# A minibinder against an Apilactobacillus methyltransferase

The target was a methylated-DNA–[protein]-cysteine S-methyltransferase from Apilactobacillus, possibly a single domain of it.

Target sequence: MYNIDRNEKTFMEQLLWDKIEYNNIQLIITANDSGINFVNNPNCGISEIYDFFSNLAAEFKYGNEKTEEYKIQIREYLDGNRKYFDLPMNFIGNEFQKKVWSEITTIKYGDTIDLNDFANQFAESKSQVEEAILSNPLIILIPSHRITGVDYKNSLRNNSAFIKYLLNIEKE

Starting binder, 65 residues: MLTPEEKEAALINMFYAFLEELDEEGFDDPEAREILIEAAEMALAEMDEEDRKEMRKKLDEAKRR

Predicted complex (target, then binder):
Amino acid sequence: MYNIDRNEKTFMEQLLWDKIEYNNIQLIITANDSGINFVNNPNCGISEIYDFFSNLAAEFKYGNEKTEEYKIQIREYLDGNRKYFDLPMNFIGNEFQKKVWSEITTIKYGDTIDLNDFANQFAESKSQVEEAILSNPLIILIPSHRITGVDYKNSLRNNSAFIKYLLNIEKE
Amino acid sequence: MLTPEEKEAALINMFYAFLEELDEEGFDDPEAREILIEAAEMALAEMDEEDRKEMRKKLDEAKRR
């Protein structure tokens, strides 16, 4: 699987990276020509990018000015001064994941929806929907924090403090 | 999911990519240089002890240029 994709379908374009610092929060982002495609967990190691992409041969280049708008808008959101993003986003995942992530983006700033109610919108099981939520590659931008009742305890994205922090930003 | 060996190889590859950018002709912006040095430090911090010692020397040399 990996070698076949790598040799024929995944000669990756250069993957731009950048770092966002806001107070005590550090985020690493990556993007390509189609848009931002990954935001790592706050204050995590840079290797988390490879865990997500499963691609050892990706060429990373510092984004510099090309990634500046992503950083500006994410900082504005974290500062409480932005409710909606106007950024190109590139969802990297299977078709079901993309369907779930797209539906998450329809949850408005400051609103929440319970996992049971959210999952009822899909033919797949609640467990499958939850797994797709937990695989969110674009935290903050795909606002999975707005879904309540998700069990983050055993997830690699186990950061319930950050989920609470994001929800607090969105309170009036 | 990466094995520990694959993760270590990826870290080393990222580290060398950061150093390569640091050495690029015309890359003089002090702020961008600082960001690349910090990225290299992040990669170093995740490496095994043996690799970290070796790569530390390379980073220290690159910082002196």
């Amino acid at each position: 699987m990996y070698n076949i994709d790598r040799n024929e379908k995944t000669f990756m374009e250069q993957l731009l990276w950048d770092k966002i610092e806001y107070n005590n929060i550090q985020l690493i982002i990556t993007a390509n020509d189609s848009g931002i495609n990954f935001v790592n967990n706050p204050n995590c190691g840079i290797s988390e990018i490879y865990d997500f992409f499963s691609n050892l041969a990706a060429e990373f280049k510092y984004g510099n000015e090309k990634t500046e708008e992503y950083k500006i808008q994410i900082r504005e959101y974290l500062d409480g001064n932005r409710k909606y993003f106007d950024l190109p986003m590139n969802f990297i995942g299977n078709e079901f994941q993309k369907k779930v992530w797209s539906e998450i983006t329809t949850i408005k700033y400051g609103d929440t929806i319970d996992l049971n109610d959210f999952a009822n919108q899909f033919a797949e099981s609640k467990s499958q929907v939850e797994e797709a939520i937990l695989s969110n590659p674009l935290i903050i931008l795909i606002p999975s924090h707005r879904i309540t009742g998700v069990d983050y305890k055993n997830s690699l994205r186990n950061n319930s403090a950050f989920i609470k922090y994001l929800l607090n930003i969105e309170k009036e | 999911m990466l094995t520990p060996e694959e993760k270590e190889a990826a870290l080393i590859n990222m580290f060398y990519a950061f150093l390569e950018e640091l050495d690029e002709e015309g890359f003089d912006d002090p702020e961008a240089r600082e960001i690349l040095i910090e990225a290299a430090e992040m990669a170093l911090a995740e490496m095994d002890e043996e690799d970290r010692k070796e790569m530390r020397k390379k980073l220290d040399e690159a910082k002196r240029r």

The site on the target joined a helical stretch bearing Ser47 and Tyr50 to strands bearing Trp17, Lys19 and Glu59 through Tyr62, with Ile46 in a loop. Every structure and outcome here was computed, and none was measured. Each design was made from, and compared with, the best one so far, called the incumbent.

## Design 1: D28G and R65Q

The binder's Asp28 and Arg65 lay in loops, with no lasting target contact. The predicted call on D28G with R65Q was better binding, and both were carried forward.

Neither new residue engaged the target, and the binder's Met42 lost its packing on target Gln26. Glycine may have eased a turn, but the contacts did not explain the gain.

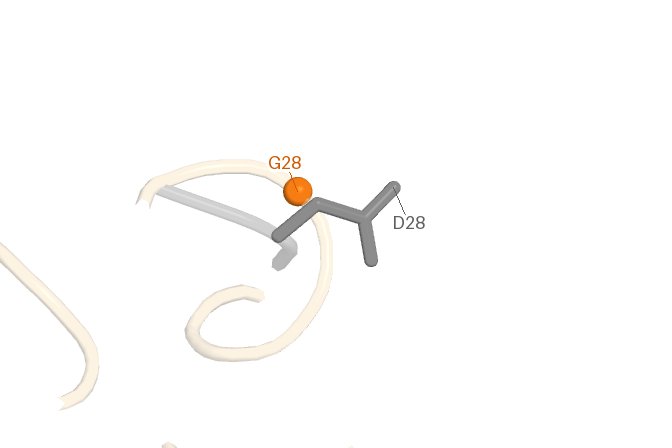
D28G is shown with no target residue near enough to draw; in close-ups, old side chains are gray, new ones orange and target residues blue. Here and below, any dashes link polar atoms that lie close in one sampled model; a bond that most other predictions lack is treated as absent in the text.

## Design 2: L11N and F18Y

In the binder's first helix, Leu11 rested on target Ser47, and Phe18 on target Trp17 and Ile46. Here L11N and F18Y sharply lowered predicted binding, and the incumbent stayed.

No reliable pose emerged. Both substitutions added polar groups, which may have been costly to bury, particularly beside tryptophan and isoleucine.

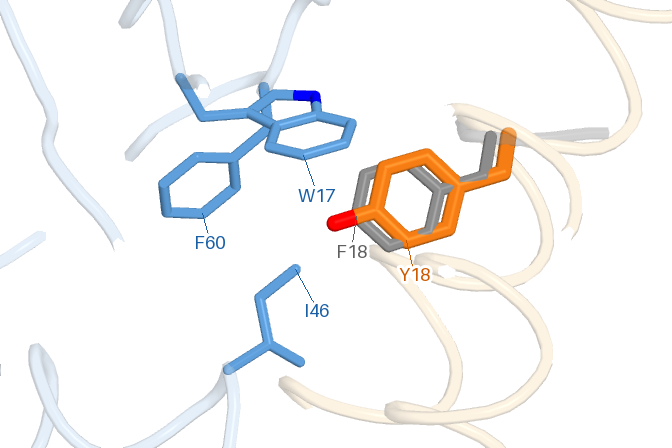
F18Y is laid onto the earlier design's pose, with target Trp17, Ile46 and Phe60.

## Design 3: L11A, I35L and E46Q

The binder's Leu11 met target Ser47, while second-helix Ile35 lay against target Trp17 and Tyr62. Its Glu46 touched target Gly45 and hydrogen-bonded to Ser47 and the backbone of Ile46 and Ser47. With L11A, I35L and E46Q, the modelled binder appeared to bind far less tightly and was dropped.

Its placement was uncertain. Glutamine accepts hydrogen bonds less strongly than glutamate, a plausible cause, though altered packing at either other position could also have mattered.

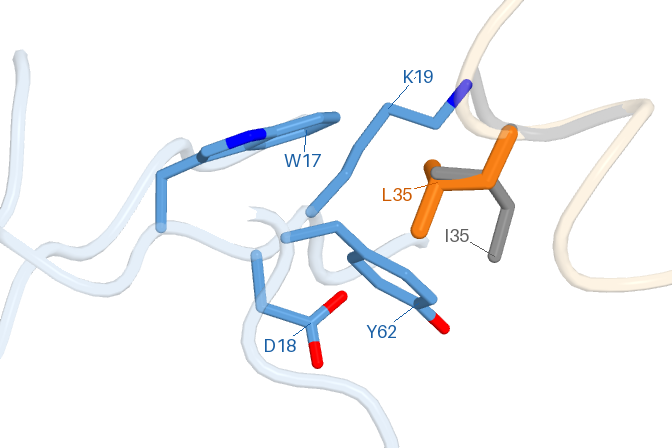
I35L is laid onto the earlier design's pose, with target Trp17, Asp18, Lys19 and Tyr62.

## Design 4: M14Y and A43I

The binder's first-helix Met14 packed against target Ile46 and Phe60, and second-helix Ala43 grazed the same isoleucine. Carrying M14Y and A43I, the binder was expected to attach much less firmly, so neither was kept.

The model found no dependable arrangement. Two larger, stiffer side chains may have crowded target Ile46.

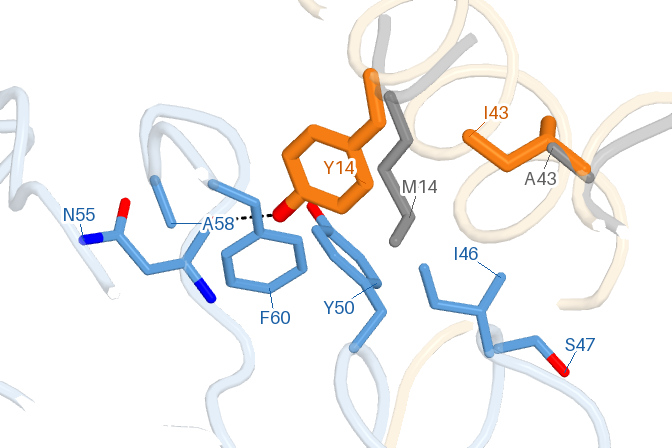
M14Y and A43I are shown with target Ile46, Ser47, Tyr50, Asn55, Ala58 and Phe60.

## Design 5: Y16E, A17H and A32L

In the binder's first helix, Tyr16 had no regular partner and Ala17 only brushed target Phe60; second-helix Ala32 touched target Tyr62. In the Y16E, A17H and A32L variant, predicted recognition improved, making it the incumbent.

The binder's His17 reached target Glu59 and Leu32 kept the Tyr62 contact, while Glu16 stayed free and Leu11 left target Ser47. Longer side chains at 17 and 32 may have covered the strands better, but their effects were not separated.

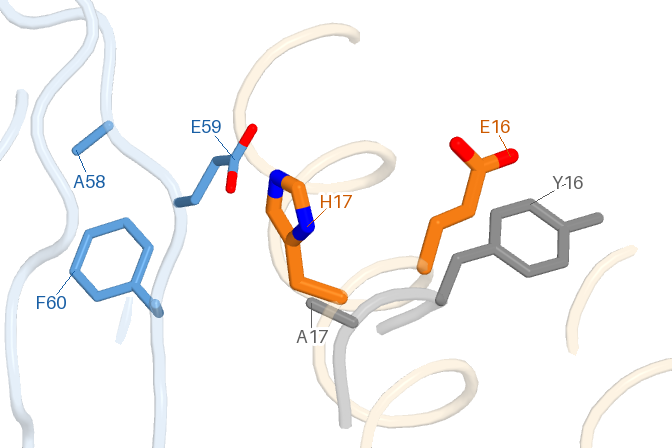
A17H and Y16E are shown with target Ala58, Glu59 and Phe60.

## Design 6: D29N, E49P and A62L

The binder's loop residue Asp29 and third-helix Glu49 and Ala62 all lacked sustained target contacts. The predicted call on D29N, E49P and A62L was worse binding, and they were discarded.

The replacements also stayed clear, although the binder's Leu2 gained packing on target Ser54. The contacts left the decline unexplained; proline may have disturbed the third helix.

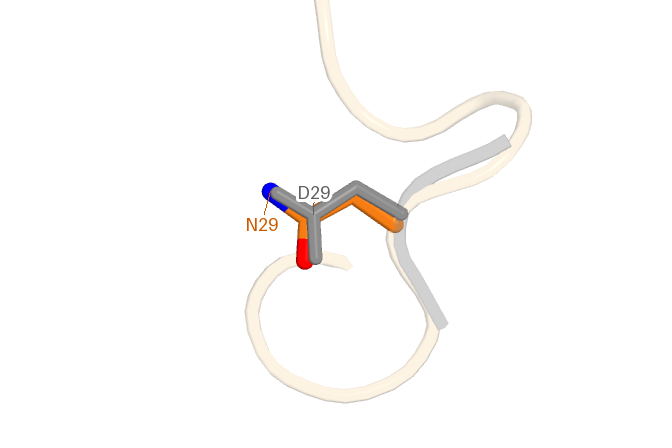
D29N is shown with no target residue close enough to draw.

## Design 7: N13D and E21D

In the binder's first helix, Asn13 skimmed target Ala58. Its Glu21 packed and formed a salt bridge with target Lys61, and hydrogen-bonded to the backbone of Tyr62. Here N13D and E21D greatly lowered computed binding, leaving the incumbent in place.

The binder's Asp21 kept the salt bridge but lost the backbone bond. Its Asp13 only grazed target Tyr50 and Leu56, His17 left target Glu59, and Leu11 regained target Ser47. Aspartate is one carbon shorter than glutamate, so reach probably mattered at 21 as well as charge, though N13D may have contributed.

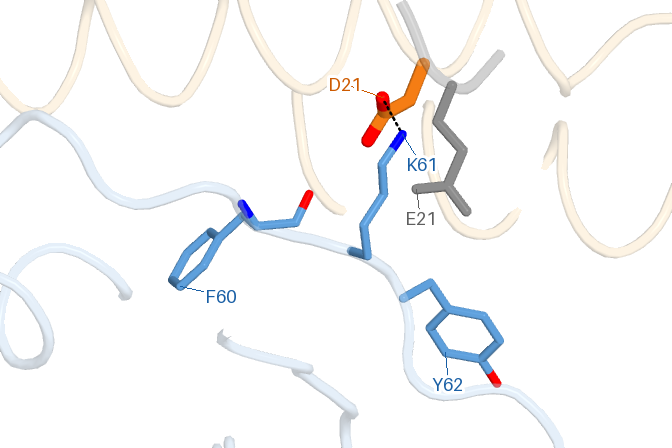
E21D is shown with target Phe60, Lys61 and Tyr62.

## Design 8: F27P, A45V and R56Q

The binder's Phe27 in a loop, Ala45 in the second helix and Arg56 in the third made no persistent target contact. With F27P, A45V and R56Q, the binder appeared in the model to bind much less tightly and was set aside.

None of the replacements engaged the target. The binder's Leu11, Phe18 and Met42 gained packing, but its Glu25 lost a salt bridge to target Lys61. A shift within the binder's fold may have been responsible.

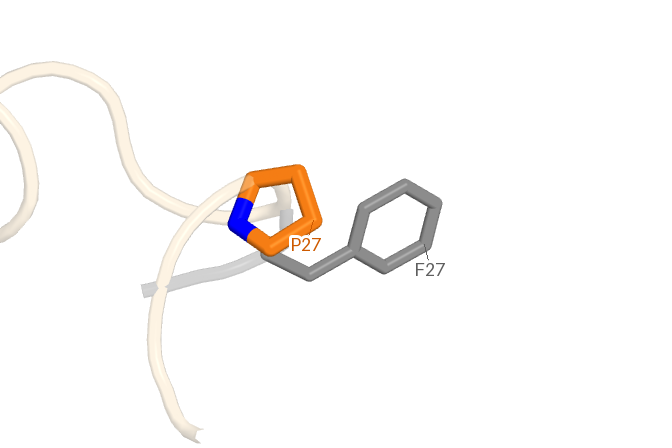
F27P is shown with no target residue within drawing distance.

## Design 9: A10G, H17D and L44I

The binder's first-helix Ala10 and His17 lay against target Tyr50 and Glu59 respectively; second-helix Leu44 had no steady partner. Carrying A10G, H17D and L44I, the binder was predicted to attach more firmly and became the incumbent.

Its Gly10 backbone hydrogen-bonded to target Tyr50. Its Asp17 formed a salt bridge with target Arg6, packed against Glu59 and Phe60, and hydrogen-bonded to the Phe60 backbone. The binder's Ile44 stayed free, Met42 left target Ile46, and Glu38 no longer lay near the like-charged target Glu21. The new polar bonds plausibly outweighed the repulsion between Asp17 and target Glu59, although no substitution was tested alone.

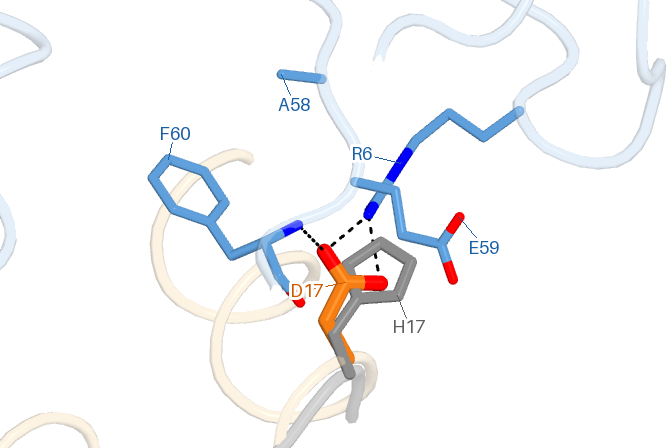
H17D is shown with target Arg6, Ala58, Glu59 and Phe60.

## Design 10: L11Q, E20R and E21K

The binder's Leu11 lightly touched target Ile46, Ser47 and Tyr50, its Glu20 sat near the like-charged target Glu59, and its Glu21 held target Lys61 and Tyr62. In the L11Q, E20R and E21K variant, predicted recognition was far poorer, and the incumbent remained.

No trustworthy pose was obtained. Arginine might have suited target Glu59, but lysine at 21 would have faced the positive Lys61 and could not accept a backbone hydrogen bond.

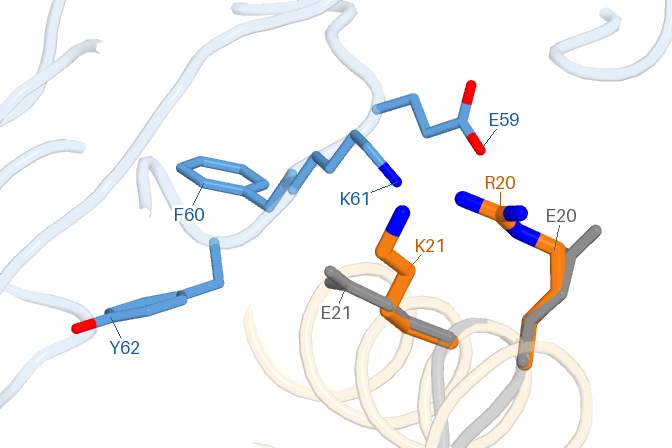
E21K and E20R are laid onto the earlier design's pose, with target Glu59, Phe60, Lys61 and Tyr62.

## Design 11: L2V and G10F

The binder's loop residue Leu2 packed against target Tyr50, to which the Gly10 backbone was hydrogen-bonded. The predicted call on L2V with G10F was no real difference, so the incumbent was retained.

The binder's Val2 kept its contact. Its Phe10 lost the hydrogen bond but spread over target Ser47, Ile49, Tyr50, Leu56 and Phe60, while Met14 traded target Tyr50 for Ser47. Position 10 therefore had room for a ring in an adjusted pose, where packing perhaps compensated for the lost bond.

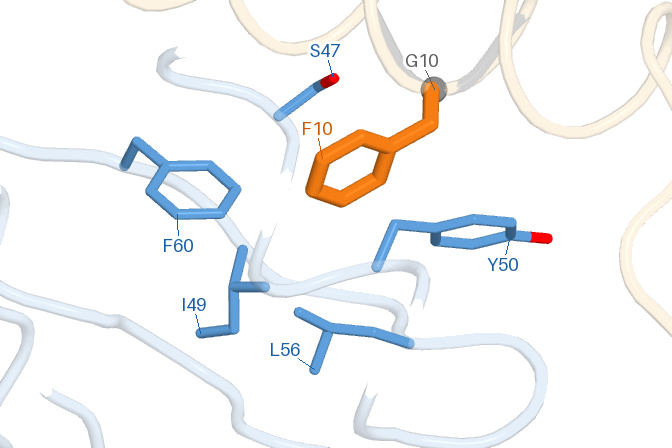
G10F is shown with the old binder laid onto the new pose, beside target Ser47, Ile49, Tyr50, Leu56 and Phe60.

## Design 12: D17P and E21L

The binder's Asp17 and Glu21 paired with target Arg6 and Lys61 and bonded to the backbone of target Phe60 and Tyr62. Here D17P and E21L steeply lowered predicted binding and were rejected.

The binder could not be placed with confidence. Neither side chain could supply those polar bonds, and proline may also have bent the first helix.

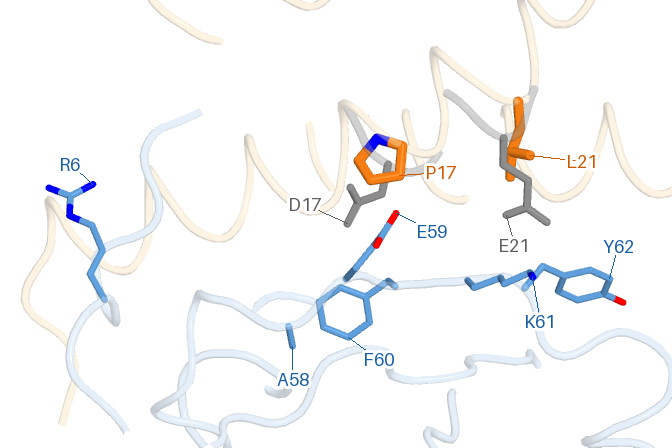
D17P and E21L are shown with target Arg6, Ala58, Glu59, Phe60, Lys61 and Tyr62.

## Design 13: G10N, E25M and E38S

The binder's Gly10 bonded to target Tyr50, while first-helix Glu25 and second-helix Glu38 formed salt bridges with target Lys61 and Lys19 respectively. With G10N, E25M and E38S, the modelled binder appeared to bind far less tightly and went no further.

Its pose was unresolved. Removing the charges facing both lysines was a likely cause, and asparagine may have offered neither glycine's close approach nor phenylalanine's packing.

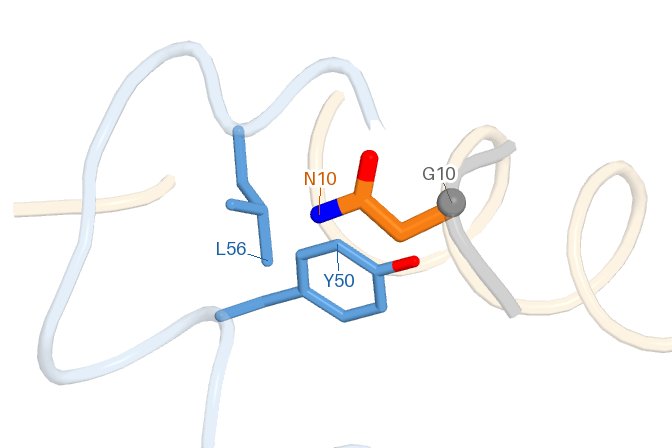
G10N is laid onto the earlier design's pose, with target Tyr50 and Leu56.

## Design 14: E21Y and E46Y

The binder's Glu21 bonded to the target at Lys61 and Tyr62, and its Glu46 at Ile46 and Ser47. Carrying E21Y and E46Y, the binder was expected to attach far less firmly, and the incumbent stood.

No convincing complex formed in the model. A bulky, neutral tyrosine probably could not reproduce the bonding of a carboxylate at either place.

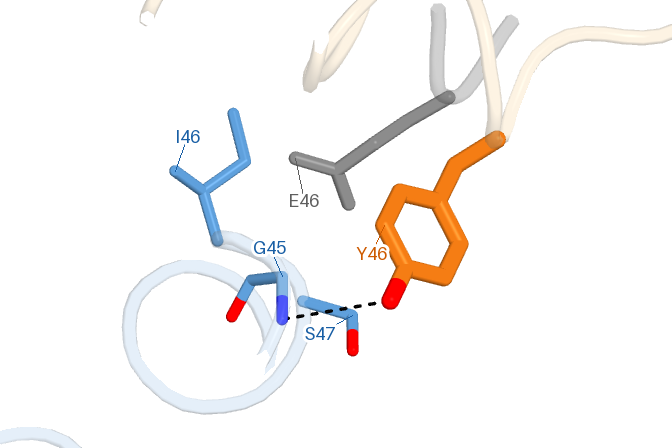
E46Y is shown with target Gly45, Ile46 and Ser47.

## Design 15: G10V, L11N and E20N

The binder's Gly10 bonded to target Tyr50, Leu11 grazed the surface around target Ser47, and Glu20 lay near target Glu59. In the G10V, L11N and E20N variant, computed recognition was much poorer, and nothing was carried forward.

The binder's Val10 packed against Tyr50 without the hydrogen bond, Asn11 bonded to Ser47, and Asn20 made no lasting contact. Its Asp17 lost packing on target Phe60. Valine may have forfeited glycine's bond without gaining phenylalanine's broad coverage, and the loss of Leu11 could also have contributed.

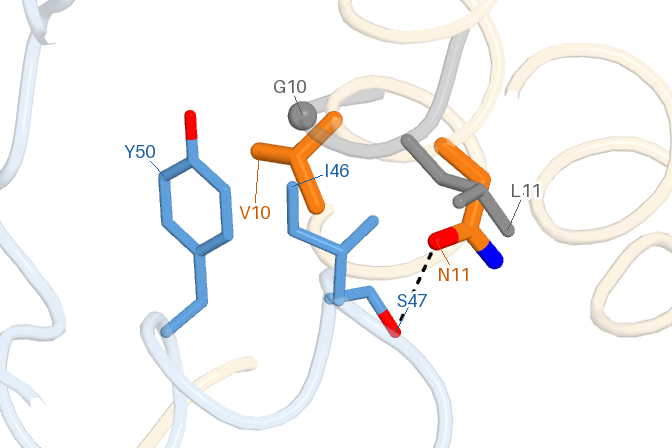
L11N and G10V are shown with target Ile46, Ser47 and Tyr50.

## Design 16: E21D, L32R and E46Y

The binder's Glu21 held target Lys61 and Tyr62, Leu32 rested on that tyrosine, and Glu46 bonded to target Ile46 and Ser47. The predicted call on E21D, L32R and E46Y was far worse binding, so the incumbent was unchanged.

No credible pose resulted. Both glutamates' backbone bonds were probably compromised, and arginine may have brought unfavorable charge near target Lys61.

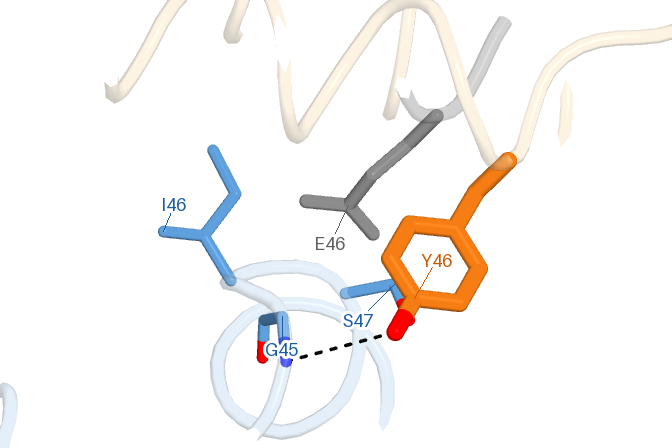
E46Y is shown beside target Gly45, Ile46 and Ser47.

## The final design and the target's preferences

Design 9 was the best overall, with a confidently modelled interface and predicted binding far better than the start. It carried A10G, Y16E, A17D (by way of histidine), D28G, A32L, L44I and R65Q.

Final binder: MLTPEEKEAGLINMFEDFLEELDEEGFGDPELREILIEAAEMAIAEMDEEDRKEMRKKLDEAKRQ

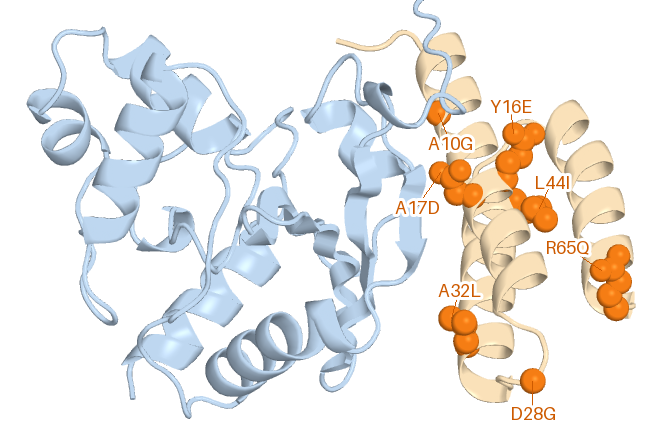
The whole final complex is shown with the target pale blue, the binder pale orange and side chains that differ from the start as orange spheres.

Because substitutions came in groups, individual preferences remained inferences. The predictions favored binder carboxylates that reached the target's backbone: Asp17 at Phe60, Glu21 at Tyr62, and Glu46 at Ile46 and Ser47. They also favored acidic partners for the target's basic residues, with Asp17 facing Arg6, Glu21 and Glu25 facing Lys61, and Glu38 facing Lys19.

Among these, the favored binder set nonpolar Met14, Phe18, Leu32, Ile35 and Ala39 against the target's Trp17, Ile46, Tyr50, Phe60 and Tyr62. Binder position 10 suited glycine's backbone bond or, about equally, phenylalanine's broad packing.

The predictions argued against replacing the binder's Glu21, Glu46 or even the lightly engaged Leu11, since every design that did so fared far worse. They also disfavored designs with tyrosine at 14 or 18, valine or asparagine at 10, or new prolines, even away from the interface.